Mutating a minibinder against a sigma 54 modulation protein

The target is the sigma 54 modulation protein / S30EA ribosomal protein from Planctomycetota.

Target sequence: MRVLVSSSIDRFSASTRESVQDLLTGTLARFTPRIAEVSVLVSDENGPRGGVDKLCRVNVQIPGLGMVTTTGRHEKMMAAVHEAVRRAKKVVVSKLKRAQSLRERQRSKHEWLDTSGMDPEPLTS

Starting binder sequence: DLELLREGLEYAIEQLARRPAGRREARRFARLAAKAERRGEATPRLYVRYMRALIDEDDRLDD

In silico complex, binder last:
Amino acid sequence: MRVLVSSSIDRFSASTRESVQDLLTGTLARFTPRIAEVSVLVSDENGPRGGVDKLCRVNVQIPGLGMVTTTGRHEKMMAAVHEAVRRAKKVVVSKLKRAQSLRERQRSKHEWLDTSGMDPEPLTS
Amino acid sequence: DLELLREGLEYAIEQLARRPAGRREARRFARLAAKAERRGEATPRLYVRYMRALIDEDDRLDD
């Protein structure tokens, strides 16, 4: 799983970037076999205005299931990061649960067909 | 240099203190932060640790 962090904010140091990478790696660690890439973009939407102007966007690429995109917005940068990462984890969990359920249905169908042996035999209690 | 990490660390403590189970994590943080300040290190590790704890606590409340 590759984690990329991009920032348009000049106070986003190398130490901050590495720590955000570590946060994403740890948060999604149990999904590592299923995730190809995570990208995090942090930006300042309004700059001089203040208020709720920090944006964090998280993209999670899951082969076979597409990309998850979540955002967080807050006046504090790291609060925006928290929201985006929290939402990304929730969506990843949801997508993987759906995929697991579909796989279980497909495996049960294949097991049923294999047991039948393409035989016209119906279920006979 | 570490301004955003300190912001994130303070945010995580504040948020954990608002959660029912997060008070214990907030106490651990206060102790570790005092040590880190005396040593002048560990802010990145504490940031990751407590932000992870906050996200994990949010998961428990959602489930």
């Amino acid at each position: 799983m590759r984690v990329l962090v991009s920032s348009s904010i000049d106070r986003f140091s190398a130490s901050t970037r590495e720590s955000v990478q570590d946060l994403l790696t740890g948060t999604l660690a149990r999904f590592t076999p299923r995730i190809a890439e995570v990208s995090v973009l942090v930006s300042d939407e309004n700059g001089p205005r203040g208020g709720v102007d920090k944006l964090c966007r998280v993209n999670v690429q899951i082969p076979g299931l597409g990309m998850v995109t979540t955002t967080g917005r807050h006046e504090k940068m790291m609060a925006a990061v928290h929201e985006a990462v929290r939402r990304a984890k929730k969506v990843v969990v949801s997508k993987l649960k759906r995929a697991q359920s579909l796989r279980e249905r497909q495996r049960s169908k294949h097991e049923w067909l294999d047991t039948s042996g393409m035989d016209p035999e119906p279920l006979t209690s | 240099d570490l301004e955003l990490l300190r912001e994130g660390l303070e945010y995580a403590i504040e948020q954990l203190a608002r959660r029912p189970a997060g008070r214990r994590e907030a106490r651990r943080f206060a102790r570790l932060a005092a040590k880190a300040e005396r040593r002048g290190e560990a802010t990145p590790r504490l940031y990751v640790r407590y932000m992870r704890a906050l996200i994990d606590e949010d998961d428990r409340l959602d489930d």

Nothing here was measured; all structures and outcomes are computed predictions.

Step 1 makes Y11F and Y47M in the starting binder, our first parent. Y11, in helix 1, lies against target A79 and hydrogen bonds to H82, while Y47, in helix 3, touches target S19, L23 and M78. As a result of the pair, predicted affinity falls. F11 keeps its packing but loses the hydrogen bond, and M47 reaches only target M78. Either loss could be responsible.

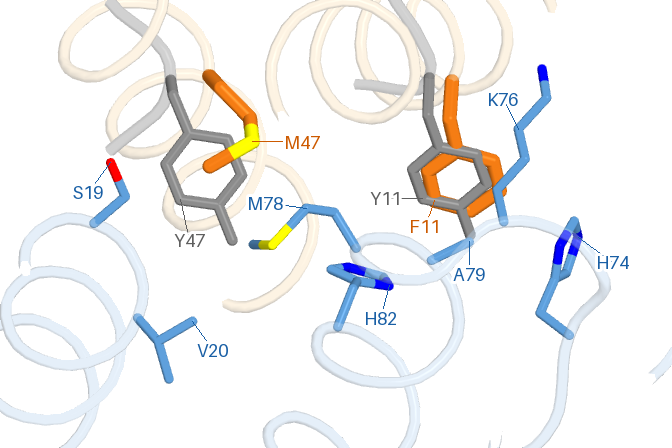
Y11F and Y47M near target S19, M78, A79 and H82, with old side chains gray, new ones orange and target residues blue. Dashes in these pictures mark polar contacts in a single prediction; the text counts only contacts that most of the models share.

Step 2 combines L2I and L5M in helix 1. L2 grazes target S15, and L5 rests on target S15, T16 and S19. For binding to the target, the pair is predicted to be harmful. I2 has no lasting contact, and M5 shifts to target S19 and M78. Neighboring contacts also rearrange, so the start of the helix may sit less well.

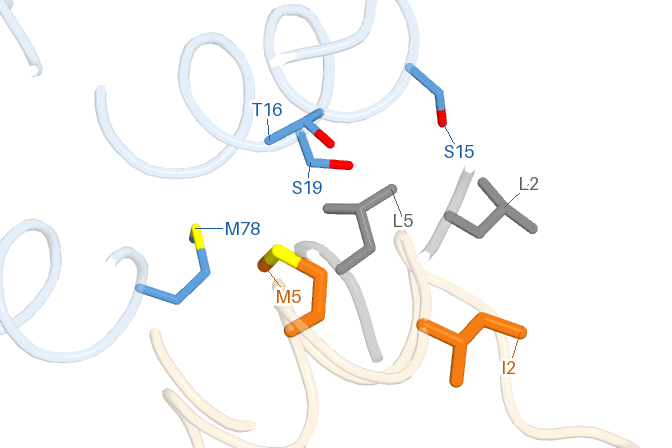
L2I and L5M beside target S15, T16, S19 and M78.

Step 3 makes I55E in helix 3, where the isoleucine touches target V85. In the model, this renders the binder far less sticky, and no reliable binding arrangement emerges. The likely reason is the cost of taking a charged carboxylate out of water and putting it against a nonpolar surface.

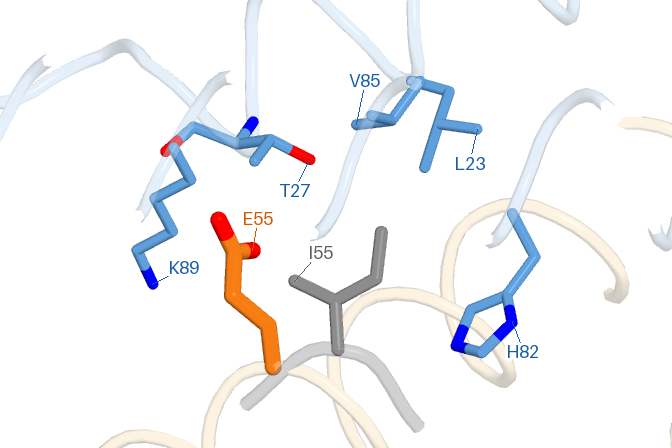
I55E laid onto the parent's pose, near target L23, T27, H82, V85 and K89.

Step 4 makes Y47S alone, replacing the ring that meets target S19, L23 and M78. As a result, much predicted affinity is lost, and the binder cannot be placed with confidence. Serine is probably too small and polar to cover the target's leucine and methionine, or to support the binder's own packing.

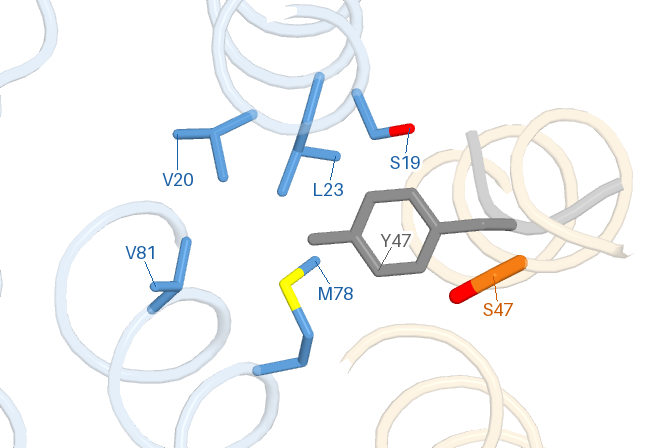
Y47S with target S19, V20, L23, M78 and V81.

Step 5 pairs L5R with M51Y. L5 lies on target S15, T16 and S19, and M51, in helix 3, contacts target L23 and H82. For predicted binding, the pair is very harmful, leaving no dependable complex to inspect. A rigid tyrosine may not fit where flexible methionine does, or arginine may bring charge into a packed site.

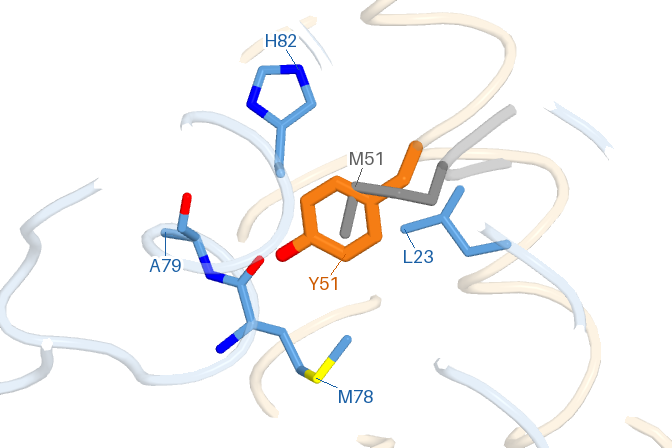
M51Y among target L23, M78, A79 and H82.

Step 6 makes E7H and K35R. E7, in helix 1, touches target K76 and hydrogen bonds to the backbone of M77 and M78; binder K35, in helix 2, has no regular partner on the target. The pair renders the modelled binder stickier, and both mutations pass into the parent. Neither new residue holds a steady contact with the target, so the contacts do not explain the gain or say which mutation matters.

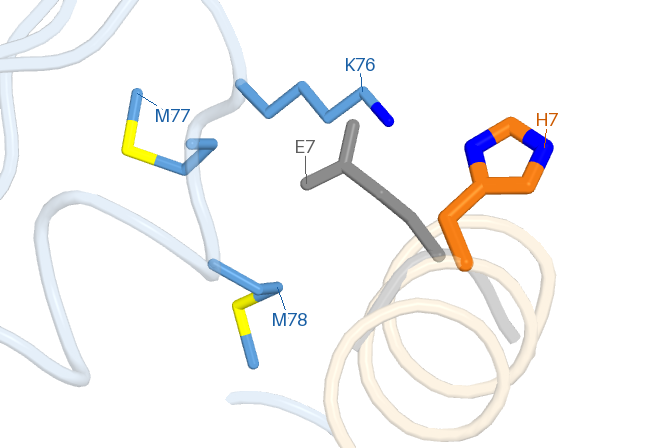
E7H beside target K76, M77 and M78.

Step 7 combines L2H, at a residue that skims target S15, with I55K, at the contact with target V85. As a result, predicted affinity drops steeply, and the model finds no convincing placement. L2H may contribute, but both charges have now fared badly at position 55, which suggests a need for a nonpolar side chain.

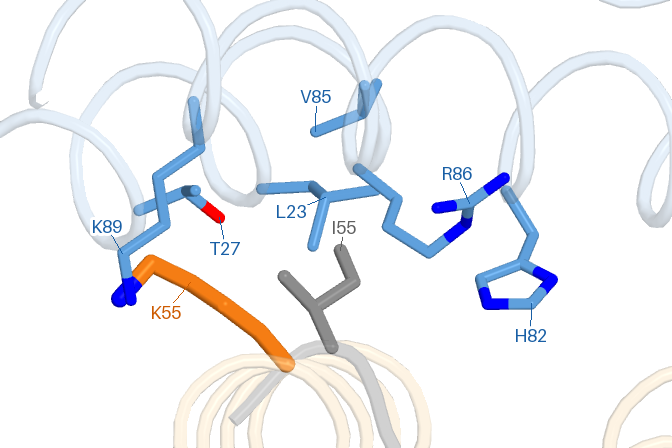
I55K laid onto the parent's pose, near target L23, T27, H82, V85 and R86.

Step 8 makes Y47Q and V48A. In this parent, Y47 touches target S19 and M78, and V48 touches target S19 and D22. For binding, the pair is predicted to be very harmful, and the complex is too uncertain to read. Both mutations remove nonpolar bulk from helix 3, plausibly leaving too little to seat it on the target.

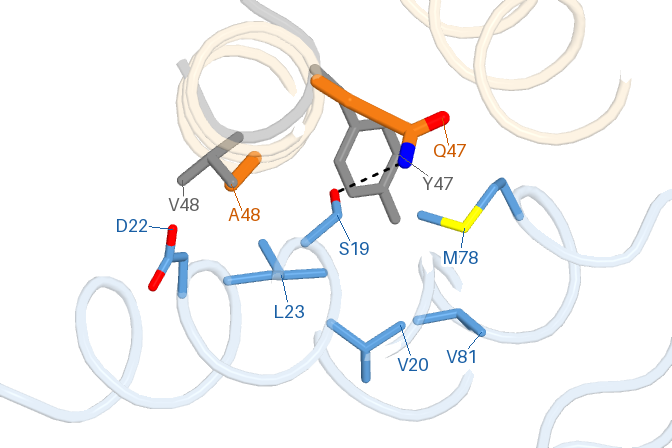
Y47Q and V48A facing target S19, D22, L23 and M78.

Step 9 makes D58M in helix 3, where aspartate hydrogen bonds to target H82 and lies against R86. The mutation renders the binder stickier in the prediction and joins the parent. M58 gives up the hydrogen bond but stays on target R86, while binder Y11 gains a contact with target H74 and a hydrogen bond to E83. Methionine may suit the hydrocarbon stem of the arginine, and it costs less to bury than aspartate.

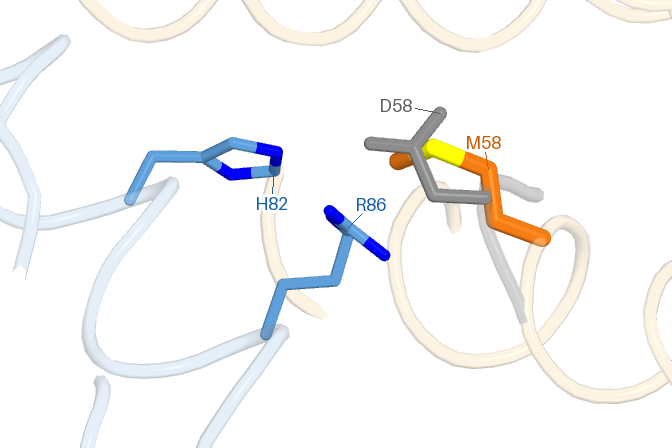
D58M next to target H82 and R86.

Step 10 makes R52I and D63Q. R52, in helix 3, touches target G26, and the binder's last residue, D63, has no stable contact. As a result of the pair, predicted affinity is gained, and both are carried forward. I52 covers target L23 as well as G26, while Q63 only brushes target K97. Added nonpolar packing is a reasonable explanation, although neither mutation is tested alone.

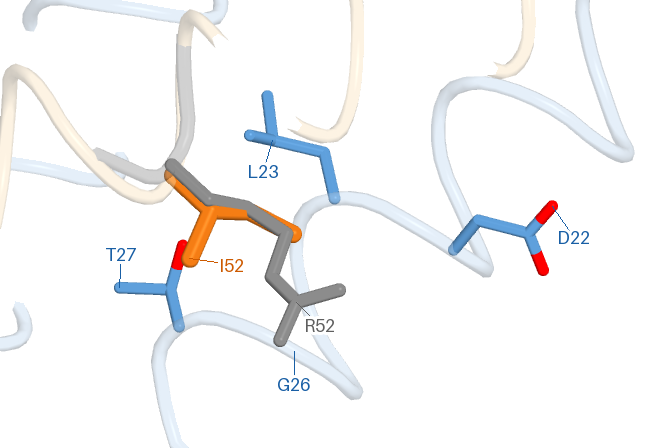
R52I with target D22, L23, G26 and T27.

Step 11 makes R19M in a binder loop, where the arginine sits near the likewise positive target R86. For predicted binding, this is inconsequential, and the parent stays. M19 hardly reaches that arginine, and binder D62 gains salt bridges to target R86 and K90. Water may screen these charges enough that rearranging them matters little.

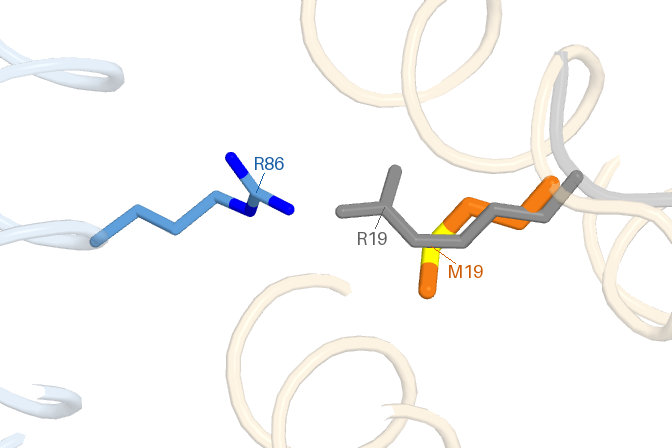
R19M near target R86.

Step 12 makes L4Y and G8F in helix 1. L4 lightly touches target T16, M77 and M78, and G8 just reaches target M78 and A79. The pair renders the modelled binder far less sticky. Y4 settles onto the leucine's partners and F8 meets target L23, M78 and H82, but binder M51 loses target L23 and binder A12 loses target H82. A ring in place of glycine probably crowds out existing packing.

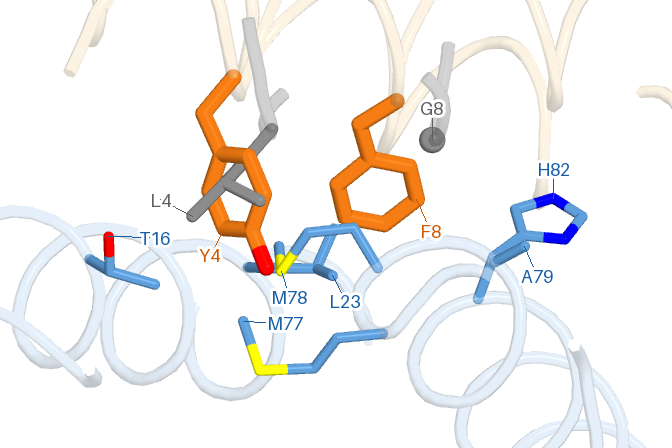
L4Y and G8F among target T16, L23, M77, M78 and H82.

Step 13 makes V48R and M51I. V48 now lies on target S19, D22 and L23, and M51 spans target L23 and H82. As a result of the pair, affinity is predicted to fall. R48 gains a hydrogen bond to target S19 and a salt bridge to D22 but leaves L23, and I51 no longer reaches target H82. The new polar bonds apparently do not repay the lost packing.

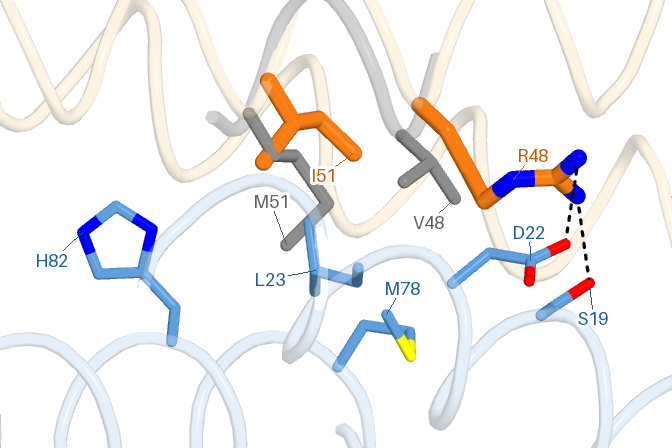
V48R and M51I facing target S19, D22, L23 and H82.

Step 14 combines L5M and H7I. L5 now touches target S19 and M78, and H7 touches target K76. For computed binding, the pair makes little difference and is not kept. Both new residues hold the same partners, which suggests some tolerance here. The earlier loss with L5M may therefore reflect L2I or the different parent.

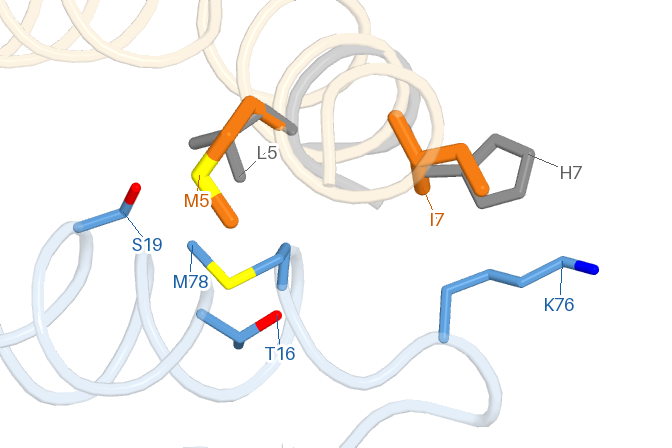
L5M and H7I with target T16, S19, K76 and M78.

Step 15 makes L4E, where leucine has only glancing contact with target T16, M77 and M78. The modelled binder is rendered no more or less sticky, so the parent stays. E4 lies against target M77. This position is probably exposed enough for a carboxylate to remain in water.

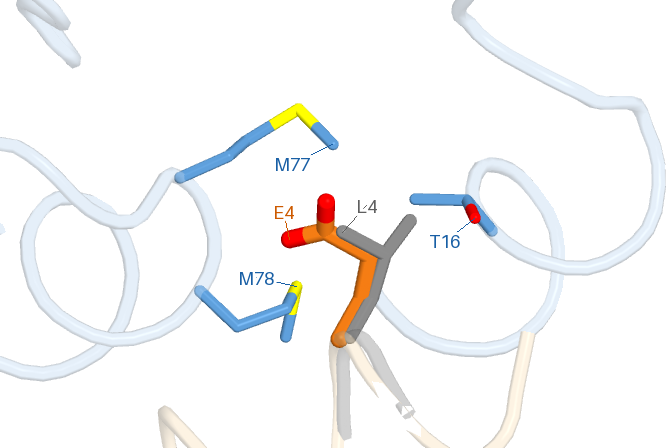
L4E beside target T16, M77 and M78.

Step 16 repeats L4E at that loosely held site and adds H7E, restoring glutamate where histidine touches target K76. As a result, predicted affinity is neither gained nor lost, and neither mutation is kept. E4 hydrogen bonds to target T16, and E7 forms a salt bridge with target K76. Such exposed bonds may do little more than replace bonds to water. The result also cautions against crediting histidine alone in step 6.

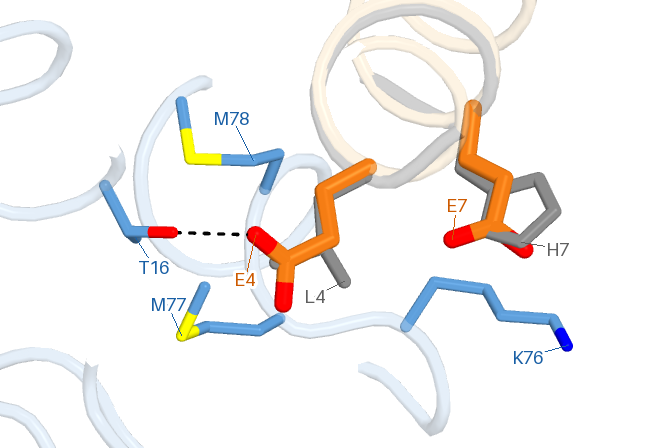
L4E and H7E near target T16, K76, M77 and M78.

Step 17 makes Q15R in helix 1, where glutamine grazes target H82 and E83. For binding, the mutation is predicted to be inconsequential, and it is left behind. R15 forms a salt bridge with target E83 but also approaches target R86, so attraction and repulsion may cancel.

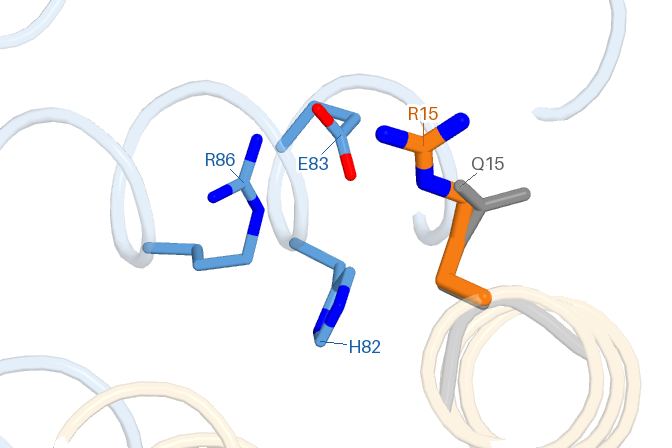
Q15R with target H82, E83 and R86.

Step 18 makes D59W in helix 3, where aspartate rests on target K89. This leaves the binder about as sticky in the model, and the parent is unchanged. W59 reaches target V93 as well as K89, but binder M58 loses target R86. One patch of packing seems to be traded for another.

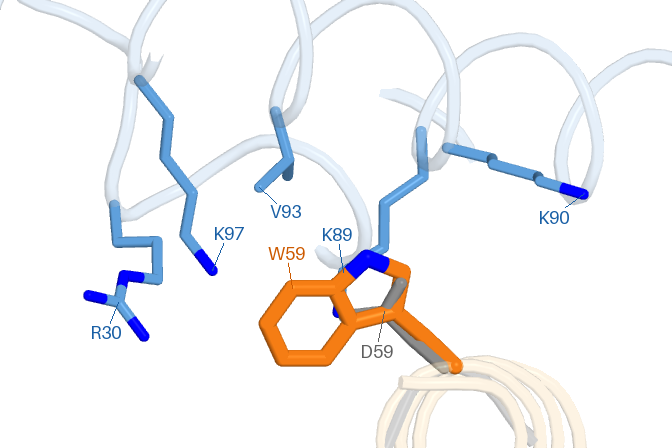
D59W near target K89, K90, V93 and K97.

Step 19 combines L4Y and Q15R, at residues in light contact with the target around M77 and E83, respectively. As a result, predicted affinity hardly moves, and the parent stays. Y4 lies on target M77, and R15 again pairs with target E83 close to R86. Since tyrosine at position 4 is tolerated here, G8F is the likelier cause of the loss in step 12.

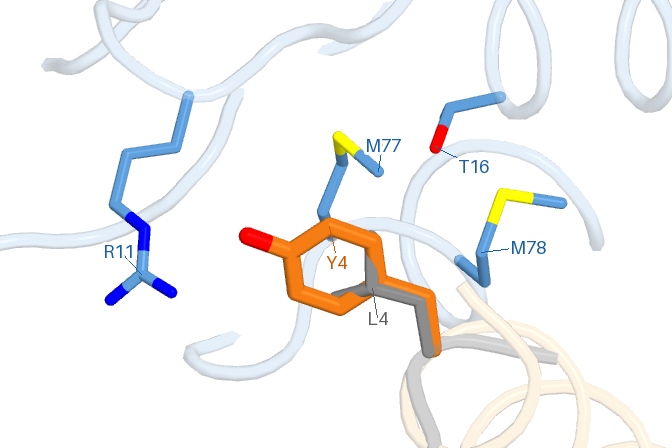
L4Y beside target R11, T16, M77 and M78.

The best design of the series is the parent formed in step 10, carrying E7H, K35R, R52I, D58M and D63Q. It is predicted to bind far better than the start, and its interface is modelled with confidence.

Final binder sequence: DLELLRHGLEYAIEQLARRPAGRREARRFARLAARAERRGEATPRLYVRYMIALIDEMDRLDQ

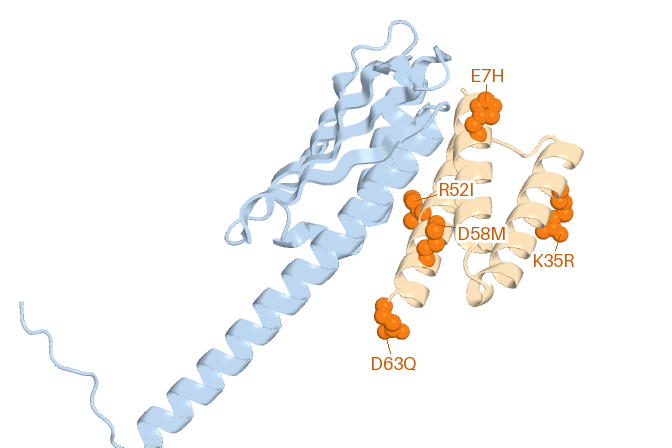
The whole final complex, with the target pale blue, the binder pale orange and side chains that differ from the start as orange spheres.

The predictions favor a largely nonpolar face on binder helix 3, laid across the target helices that bear L23 and H82. V48, M51 and I52 gather around target L23, I55 meets target T27, H82 and R86, and position 58 does better with methionine than aspartate against target R86. Position 47 favors tyrosine over the smaller residues tried, although it has no steady target contact in the final model. At the edge of this face, binder D56 pairs with target K89.

On helix 1, the favored design keeps a nonpolar residue at position 5 against target S19 and M78, glycine at 8, and a tyrosine at 11 that both packs against target H82 and hydrogen bonds to E83. Binder positions 4, 7, 15, 19 and 59 accept different chemistry with little predicted effect. The predictions argue against charge at 55, small polar residues at 47 and, with less certainty because the mutations came in pairs, aromatic bulk at 8 or 51. They also favor preserving the central packing over trading it for new salt bridges.